# Antibody Fv designs against nitrogen regulatory protein P-II

The target was nitrogen regulatory protein P-II from Nitrososphaerota: MKRIDAMIPSIKRHAVVTAIMDTGAPGLTIAETRGRGSGKRPLVTAARASVRYIAEYNRTDLIIIIVDESKVQQVVNAIMNAAHTGKAGDGKIFVSTIEDIYDIATKSKSSI

The starting Fv, numbered sequentially along each chain, was: VH: QVQLQESGPGLVKPSQTLSLTCTVSAYSITSRVNWNWIRQHPGKGLEWIGYINYFGYTKYNPSLKSRVTISRDTSKNQFSLKLSSVTAADTAVYYCARGPSSKLPPSWGQGTTLTVSS VL: DIQMTQSPSSLSASVGDRVTITCRASQNILNLLAWYQQKPGKVPKPLIYSASKLHSGVPSRFSGSGSGTDFTLTISSLQPEDVATYFCHQSYKAVQTFGAGTKLELK

The predicted pose of the binder on its target:
Amino acid sequence: MKRIDAMIPSIKRHAVVTAIMDTGAPGLTIAETRGRGSGKRPLVTAARASVRYIAEYNRTDLIIIIVDESKVQQVVNAIMNAAHTGKAGDGKIFVSTIEDIYDIATKSKSSI
Amino acid sequence: QVQLQESGPGLVKPSQTLSLTCTVSAYSITSRVNWNWIRQHPGKGLEWIGYINYFGYTKYNPSLKSRVTISRDTSKNQFSLKLSSVTAADTAVYYCARGPSSKLPPSWGQGTTLTVSS
Amino acid sequence: DIQMTQSPSSLSASVGDRVTITCRASQNILNLLAWYQQKPGKVPKPLIYSASKLHSGVPSRFSGSGSGTDFTLTISSLQPEDVATYFCHQSYKAVQTFGAGTKLELK
């Protein structure tokens, strides 16, 4: 099993989640985070206001998907296609190997 | 070695609900693969009906989605197909199958013939 | 849905012939294509996965090639036991589809 961590702008959440689920991925987990890259930070509009400012951090989602090795390239491509603008801040995808899975409900080591 | 066995009534009348069960041996249904139903009409090719995954989530063929329910019973190591409002066009051999993974090939049951007739 | 177009629909060949069967996907499916063999009255048997990888126990005369949209199953030297219908299958999308099949017969 492989773990895919997609760190993407929160505004892209819906498009990225839709693309992931269309691959047949079994499920996903989303964590709302704050992120800061090395590039220029964008101007943002305050909610319900016309004021623009440079935020210290951007709203970033961490989307975690655990998939079979055979599906990794497809899921990675789906995320990239849904999030890509060509500009700084599009995000990053991290792929790691899962060594063990334990099922809390059964208190047992899960088959990989 | 995994074994899959379909069971069901063999004959169903039009407008009734078809109910099939797949019993899985020597492999846990909670393993990280998809559990599929596929059918083959007389003299025709294979049609994927849908799957249930190891989280219990389902995906269905859009052409059948309004009539299909796939469920599982983890205590019996079984998964099931219900197809409502059947017609003669639903006459087919029905297969259950464990989906592939990077470590395991797909594995199919022997199939069960279902006839829809008055 | 991804449409899978197989050709030819049927084929006659002699023992020892090189046989080629094609499958075209309506969109890019990377290498997420499988080939199945079904003999009359039998359940489909997996032959090839990931477009080109043979399952264990499959004779080396079978091979698969292609990626993206165009895929080929080849039998390098036809044997009598290879008489069957061959199906391609895509698992690129959650909604899965099969080709219509290619019926292979002996001359």
């Amino acid at each position: 099993m492989k773990r895919i961590d997609a760190m993407i702008p929160s505004i892209k959440r819906h498009a990225v989640v839709t693309a992931i689920m269309d691959t047949g991925a079994p499920g996903l987990t989303i964590a709302e985070t704050r992120g800061r890259g090395s590039g220029k930070r964008p101007l943002v509009t305050a909610a319900r206001a016309s004021v623009r400012y440079i935020a210290e951090y951007n709203r970033t989602d961490l989307i975690i998907i655990i998939v079979d090795e055979s599906k990794v390239q497809q899921v990675v491509n789906a995320i990239m296609n849904a999030a890509h603008t060509g500009k700084a801040g599009d995000g990053k995808i991290f792929v790691s190997t899962i060594e063990d899975i334990y099922d809390i409900a059964t208190k047992s080591k899960s088959s990989i | 070695q995994v074994q899959l066995q379909e069971s069901g009534p063999g004959l169903v009348k039009p407008s009734q609900t078809l109910s099939l069960t797949c019993t899985v041996s020597a492999y846990s249904i909670t393993s990280r693969v998809n559990w599929n139903w596929i059918r083959q009409h007389p003299g025709k090719g294979l049609e994927w009906i849908g799957y249930i995954n190891y989280f219990g989530y389902t995906k269905y063929n859009p052409s059948l989605k309004s009539r299909v329910t796939i469920s599982r019973d983890t205590s019996k190591n079984q998964f099931s197909l219900k197809l409502s409002s059947v017609t003669a066009a639903d006459t087919a051999v029905y297969y259950c199958a464990r989906g592939p993974s990077s470590k395991l090939p797909p594995s199919w049951g022997q199939g069960t013939t279902l006839t829809v007739s008055s | 849905d991804i449409q899978m177009t197989q050709s030819p629909s049927s084929l006659s060949a002699s023992v020892g012939d090189r046989v080629t069967i094609t499958c075209r996907a309506s969109q890019n499916i990377l290498n997420l294509l499988a080939w199945y063999q079904q003999k009359p009255g039998k359940v489909p048997k997996p032959l090839i996965y990931s477009a080109s990888k043979l399952h264990s126990g499959v004779p080396s005369r079978f091979s698969g090639s292609g990626s993206g949209t165009d895929f080929t199953l080849t039998i390098s030297s036809l044997q009598p036991e290879d008489v069957a219908t061959y199906f391609c299958h895509q698992s690129y999308k959650a909604v899965q589809t099969f080709g219509a099949g290619t019926k292979l017969e002996l001359k």

All structures and binding effects described here were computed, not measured.

Round 1. With light-chain Leu32→Lys, Ser91→Asp, Lys93→Asp and Ala94→Ser installed, the Fv was predicted to be an inferior binder, and it had no reliable pose. In the baseline, Leu32 lay against the target's Gln74, the Ser91 backbone hydrogen-bonded to its Lys71, and Lys93 and Ala94 held its Asp22 by a salt bridge and a backbone hydrogen bond. Placing an acid opposite Asp22 may have caused repulsion.

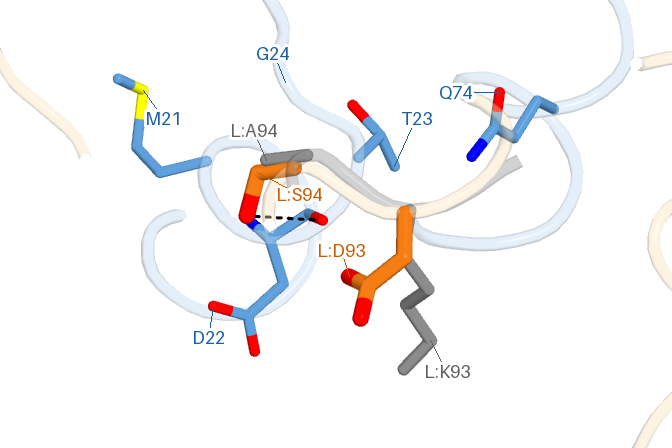
Light-chain Ala94→Ser and Lys93→Asp near the target's Asp22 and Thr23, with old side chains gray, new ones orange and target residues blue. Each close-up shows one of several predicted models, with close polar atoms joined by dashes; the text follows the consensus of the predictions, so the two can differ.

Round 2. The edits were heavy-chain Tyr51→Val, Tyr54→Gln and Phe55→His, and predicted affinity worsened. Tyr51 had grazed the target's Gly24, while Tyr54 and Phe55 had rested on its Pro26. Aromatic rings pair well with proline, so smaller or more polar replacements may have loosened this patch, though the variant's placement was uncertain.

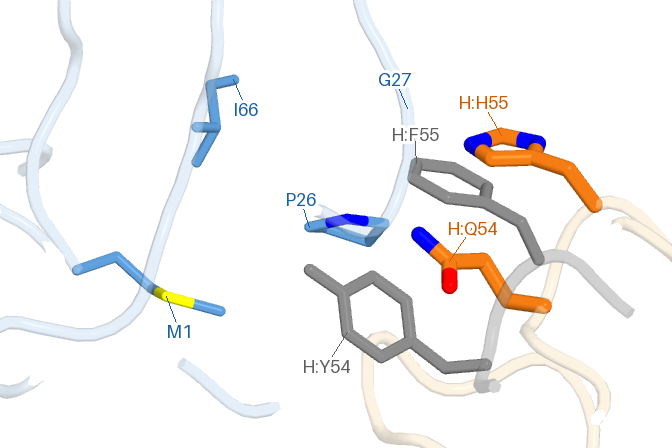
Heavy-chain Tyr54→Gln and Phe55→His with the target's Pro26, Gly27 and Ile66.

Round 3. On heavy-chain Tyr54→Pro with light-chain Lys93→Trp, predicted binding went down. The edits removed a ring from the target's Pro26 and the positive charge paired with its Asp22. Proline could also have distorted CDR-H2, but no dependable pose emerged to show this.

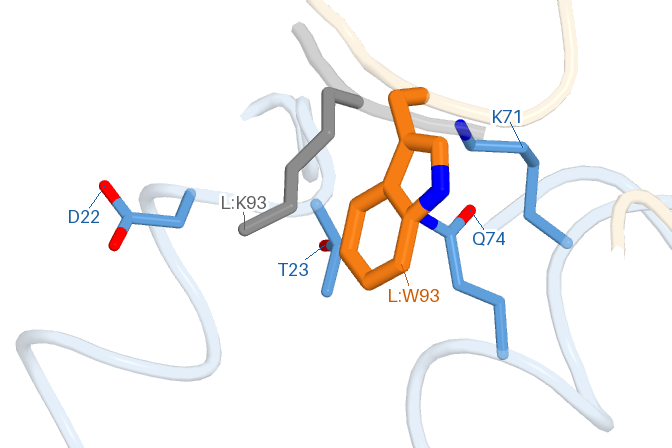
Light-chain Lys93→Trp with the target's Asp22, Thr23, Lys71 and Gln74.

Round 4. Heavy-chain Tyr51→Gln seemed to hurt predicted binding and left the pose uncertain. The tyrosine had only brushed the target's Gly24, too little to explain the loss. Since valine here had also accompanied a decline, the ring may have supported the neighbouring loops.

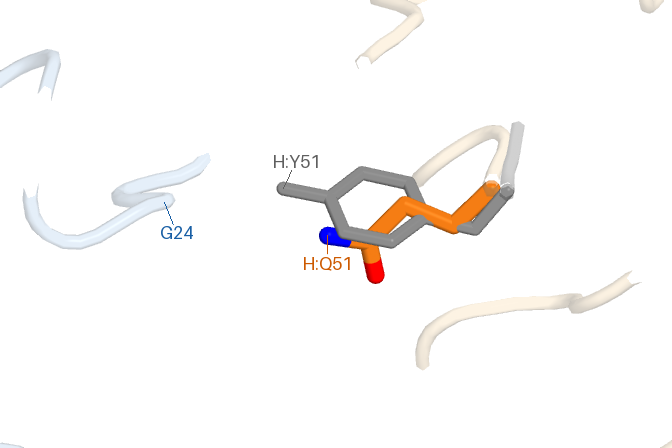
Heavy-chain Tyr51→Gln with the target's Gly24.

Round 5. The computed effect of heavy-chain Phe55→Asn and light-chain Leu30→Phe on binding was negative, with no trustworthy pose. Asparagine offered the target's Pro26 less nonpolar surface than Phe55 had. A rigid ring may also have fitted poorly where Leu30 had met the target's helical Gln73 and Gln74.

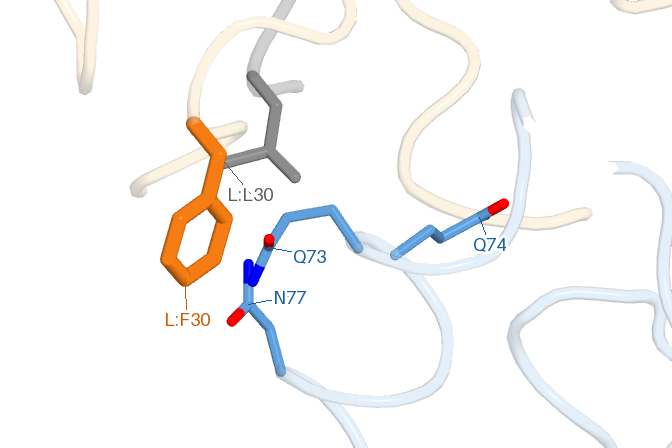
Light-chain Leu30→Phe with the target's Gln73, Gln74 and Asn77.

Round 6. With heavy-chain Ser101→Met and light-chain Leu30→Met, predicted binding improved, making this the baseline. Met101 only skimmed the target's Asp68, as serine had, and Met30 kept leucine's contacts with its Gln73 and Gln74. The pose shifted, however. Heavy-chain Arg32 moved from the target's Met1 and Ile101 to its Ile66, Phe55 moved from its Pro26 to its Leu28, and Asn34 gained a hydrogen bond to its Gly24 backbone. The benefit may have come from this reseating.

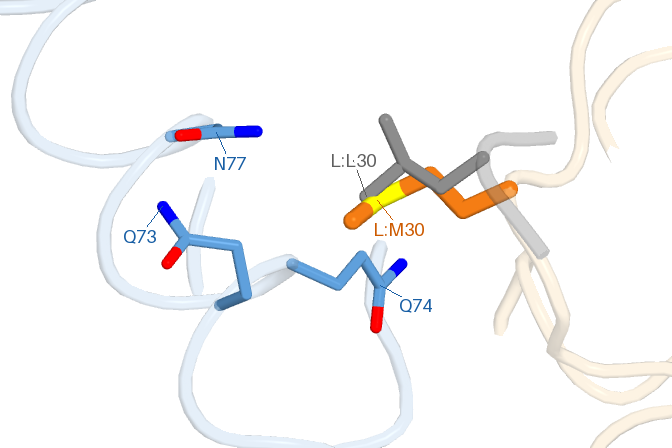
Light-chain Leu30→Met with the target's Gln73, Gln74 and Asn77.

Round 7. With light-chain Tyr92→Gln installed, the Fv was predicted to be a far inferior binder and could not be placed reliably. Tyr92 had both lain against the target's Gln74 and hydrogen-bonded to it through the backbone. Glutamine could in principle make the same bond, which pointed to the ring as the important loss.

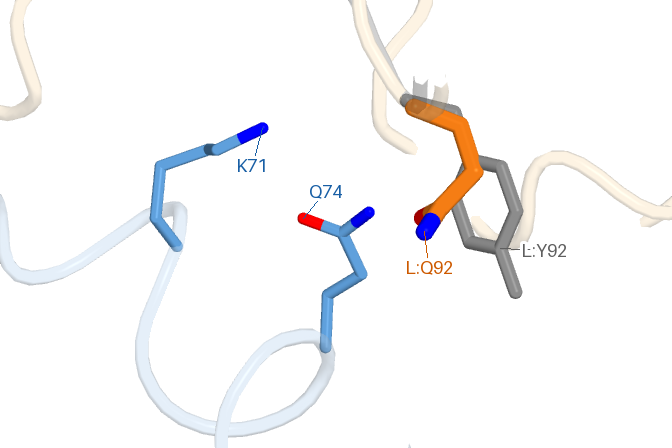
Light-chain Tyr92→Gln, laid onto the earlier design's pose, with the target's Lys71 and Gln74.

Round 8. The edits were heavy-chain Tyr54→Val and Phe55→Val with light-chain Ala94→Glu, and predicted affinity worsened sharply. The two rings had covered the target's loop from Pro26 to Leu28, and Ala94 had sat against its Asp22, backbone bonded to backbone. Valines offered less reach and glutamate risked charge repulsion, but without a credible pose neither cause could be confirmed.

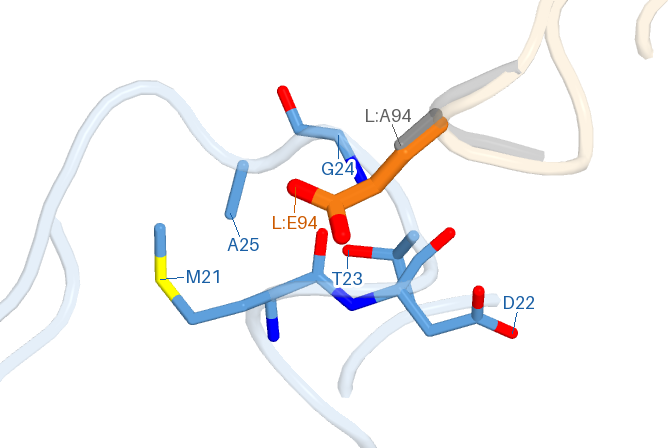
Light-chain Ala94→Glu, laid onto the earlier design's pose, with the target's Met21 through Ala25.

Round 9. On heavy-chain Arg32→Trp, predicted binding went up, and the edit entered the baseline. Arginine had leaned on the target's Ile66. Tryptophan kept that contact, added its Pro26 and hydrogen-bonded to the Ile66 backbone, while heavy-chain Lys103 reached the target's Glu69. The indole probably suited this nonpolar patch by combining a broad hydrophobic face with a hydrogen-bond donor.

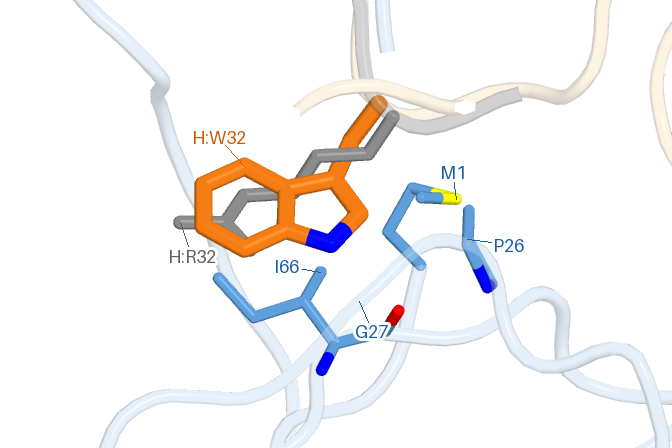
Heavy-chain Arg32→Trp with the target's Met1, Pro26, Gly27 and Ile66.

Round 10. Heavy-chain Tyr54→Val, Phe55→Leu and Ser102→Lys, with light-chain Lys93→Trp, seemed to hurt predicted binding badly. Val54 and Leu55 retained their contacts with the target's Pro26, Gly27 and Leu28. Lys102, however, merely rested on the target's Asp68, losing both of serine's hydrogen bonds, and Trp93 gave up the salt bridge to its Asp22. Despite the complementary charge, lysine may have been too long for position 102.

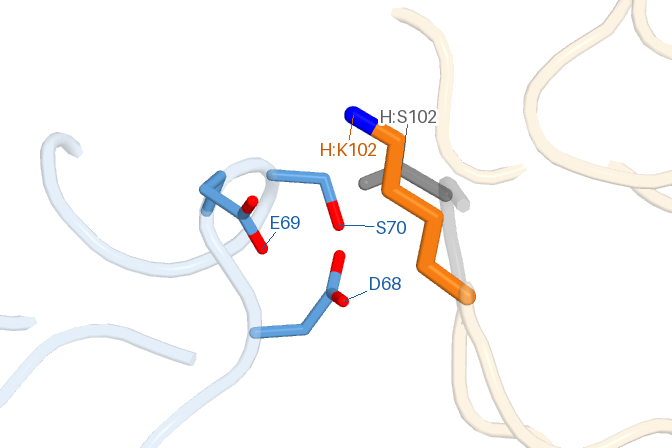
Heavy-chain Ser102→Lys with the target's Asp68, Glu69 and Ser70.

Round 11. The computed effect of heavy-chain Tyr27→Phe and Val33→Leu with light-chain Tyr92→Ser on binding was negative. Position 27 still grazed the target's Ser111, but position 33 lost its light touch on the target's Pro26, from which heavy-chain Trp32 and Asn34 also withdrew. Ser92 traded packing against the target's Gln74 for an extra hydrogen bond, possibly a poor substitute for the ring.

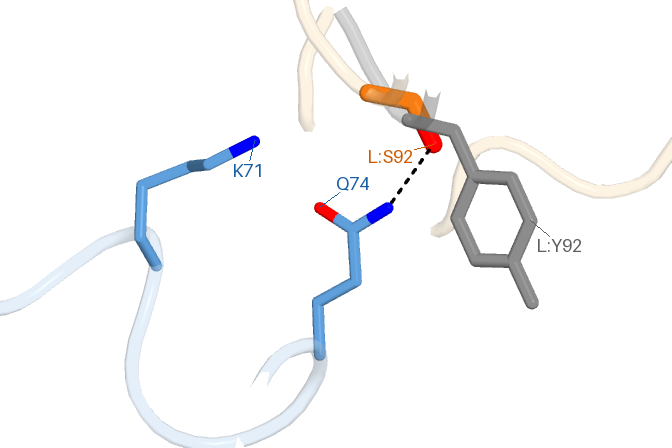
Light-chain Tyr92→Ser with the target's Lys71 and Gln74.

Round 12. With heavy-chain Gly56→Glu and Gly99→Pro and light-chain Ser91→Asp and Lys93→Thr, predicted binding improved, and all four were carried forward. Neither heavy-chain position made lasting contact with the target. Asp91 kept the backbone bond to the target's Lys71, whereas Thr93 lost the salt bridge to its Asp22, and several other contacts disappeared. The contacts did not explain the gain, though proline may have stiffened CDR-H3 and aspartate may have complemented Lys71's charge.

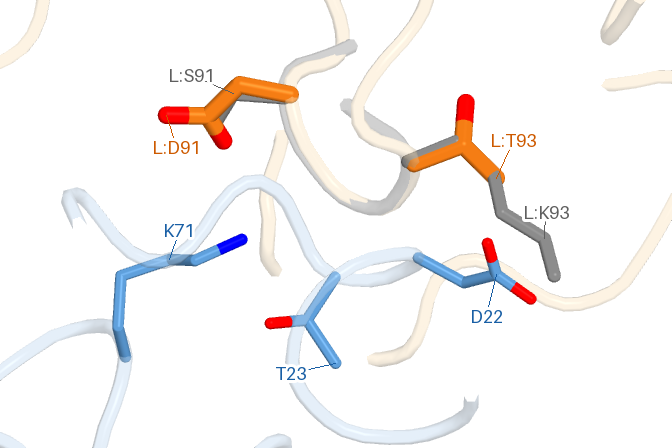
Light-chain Lys93→Thr and Ser91→Asp with the target's Asp22, Thr23 and Lys71.

Round 13. With heavy-chain Tyr54→Leu and Ser102→Asn and light-chain Asp91→Leu and Ala94→Pro installed, the Fv was predicted to be an inferior binder. Leu54 and Leu91 preserved the existing contacts. Asn102 exchanged a hydrogen bond to the target's Met1 backbone for one to its Glu69. Pro94 pressed against the target's Asp22, Thr23 and Gly24 but lost the backbone bond to Asp22, plausibly because proline has no amide hydrogen.

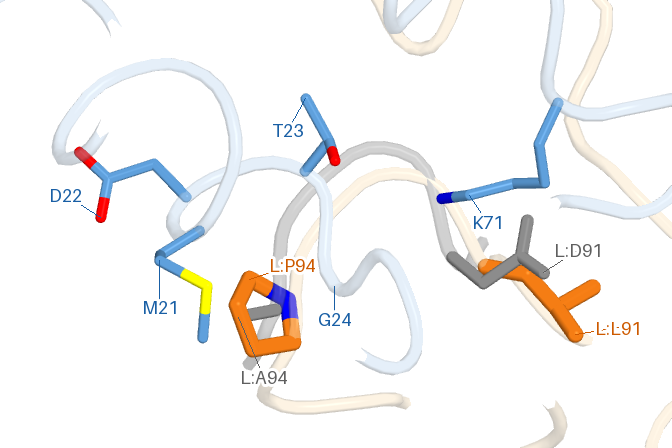
Light-chain Ala94→Pro and Asp91→Leu with the target's Met21 through Gly24 and Lys71.

Round 14. The edits were heavy-chain Ser28→His and Tyr54→Leu with light-chain Leu32→Glu, and predicted affinity worsened greatly. His28 gained contact with the target's Thr106, and Leu54 remained marginal. Leu32 had nestled against the target's Lys71 and Gln74, which glutamate scarcely reached. That site appeared to favor a nonpolar partner for the side-chain methylenes over an opposite charge.

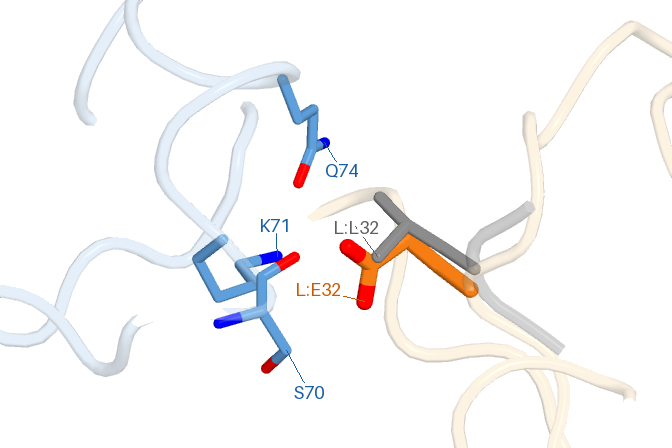
Light-chain Leu32→Glu with the target's Ser70, Lys71 and Gln74.

Round 15. On heavy-chain Pro105→Lys with light-chain Leu32→Asn and Thr93→Lys, predicted binding went down. Position 105 stayed clear of the target, and Lys93 restored the salt bridge to the target's Asp22. Asn32, like glutamate, lost the close fit against the target's Lys71 and Gln74, which may have outweighed the recovered ion pair.

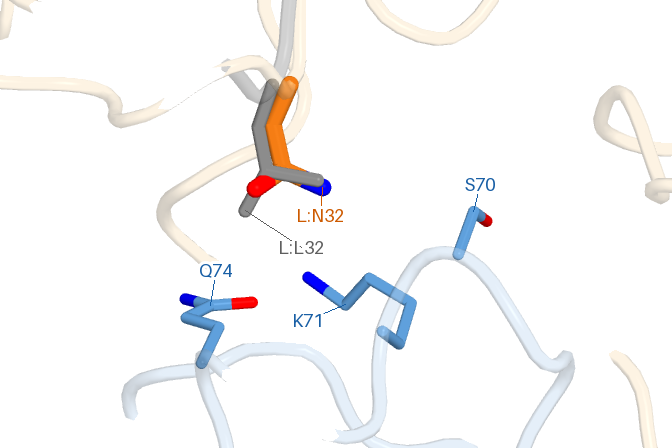
Light-chain Leu32→Asn with the target's Ser70, Lys71 and Gln74.

Round 16. Heavy-chain Tyr57→Met with light-chain Tyr92→Phe and Val95→Ser seemed not to matter for predicted binding, so the baseline stood. Met57 gained only a faint touch on the target's Met21, and position 95 stayed out of contact. Phe92 reproduced tyrosine's packing and backbone bond with the target's Gln74, suggesting that the hydroxyl was dispensable.

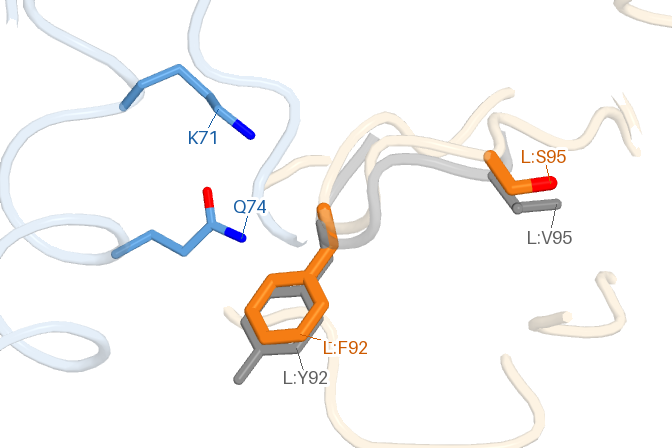
Light-chain Tyr92→Phe and Val95→Ser with the target's Lys71 and Gln74.

Round 17. The computed effect of heavy-chain Phe55→Tyr and Ser102→Thr with light-chain Asp91→Asn and Tyr92→Trp on binding was negative. Tyr55 swapped contact with the target's Leu28 for a hydrogen bond to its Thr29, and Thr102 swapped the bond to its Met1 for a second to its Asp68. Asn91 and Trp92 kept their contacts, but light-chain Met30 left the target's Gln74, perhaps crowded by the larger ring.

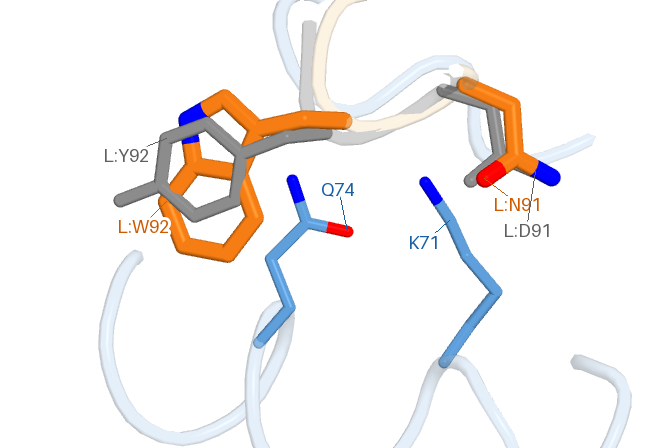
Light-chain Tyr92→Trp and Asp91→Asn with the target's Lys71 and Gln74.

Round 18. With heavy-chain Thr30→Tyr and Tyr54→Met and light-chain Tyr92→Phe, predicted binding improved, and all three joined the baseline. Position 30 remained out of contact, Met54 lost tyrosine's slight touch on the target's Pro26, and heavy-chain Phe55 left its Leu28. Phe92 again held the target's Gln74. These contacts offered no explanation for the gain.

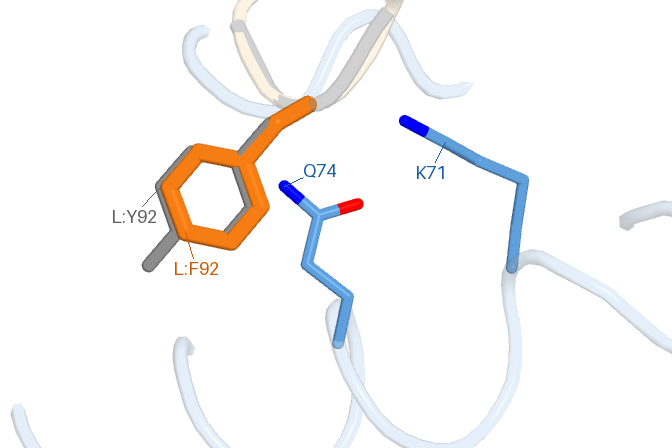
Light-chain Tyr92→Phe with the target's Lys71 and Gln74.

The round 18 design was the best overall, with a confidently modelled interface and far better predicted binding than the start. It carried heavy-chain Tyr30, Trp32, Met54, Glu56, Pro99 and Met101, and light-chain Met30, Asp91, Phe92 and Thr93: VH: QVQLQESGPGLVKPSQTLSLTCTVSAYSIYSWVNWNWIRQHPGKGLEWIGYINMFEYTKYNPSLKSRVTISRDTSKNQFSLKLSSVTAADTAVYYCARPPMSKLPPSWGQGTTLTVSS VL: DIQMTQSPSSLSASVGDRVTITCRASQNIMNLLAWYQQKPGKVPKPLIYSASKLHSGVPSRFSGSGSGTDFTLTISSLQPEDVATYFCHQDFTAVQTFGAGTKLELK

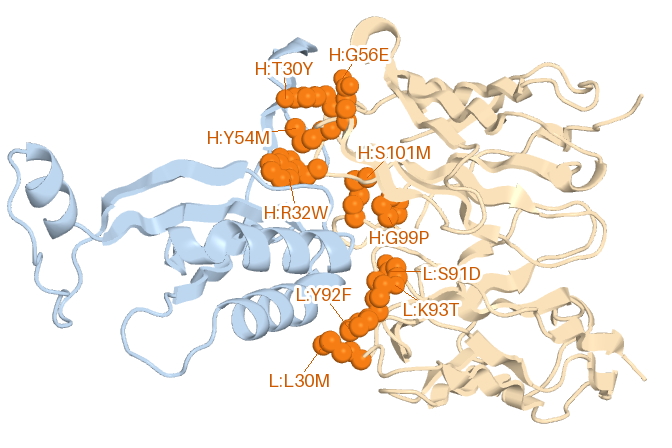
The final complex, with the target pale blue, the binder pale orange and side chains that differ from the start as orange spheres.

The predictions favored an aromatic side chain on each of two target patches. Heavy-chain Trp32, the only gain traced to a single edit, covered the target's Gly27 to Thr29 and Ile66. Heavy-chain Phe55 lay alongside, Asn34 and Asn53 met the target's Pro26, and Tyr27 and Met101 reached its Ile112. On the helix bearing the target's Gln74, the preference was for phenylalanine or tyrosine at light-chain 92, flanked by nonpolar Met30 and Leu32.

Backbone hydrogen bonds supplied the other anchors, from light-chain Asp91 to the target's Lys71, light-chain Ala94 to its Asp22, and heavy-chain Ser102 to its Asp68. Small residues were favored at the latter two binder positions. The salt bridge from light-chain 93 was not essential.

The clearest edits to avoid were glutamine at light-chain 92 or heavy-chain 51, each predicted to weaken binding on its own. Polar or charged residues at light-chain 32, and any replacement of light-chain Ala94 or heavy-chain Phe55 or Ser102, also appeared only in designs with weaker predicted binding, though always alongside other edits.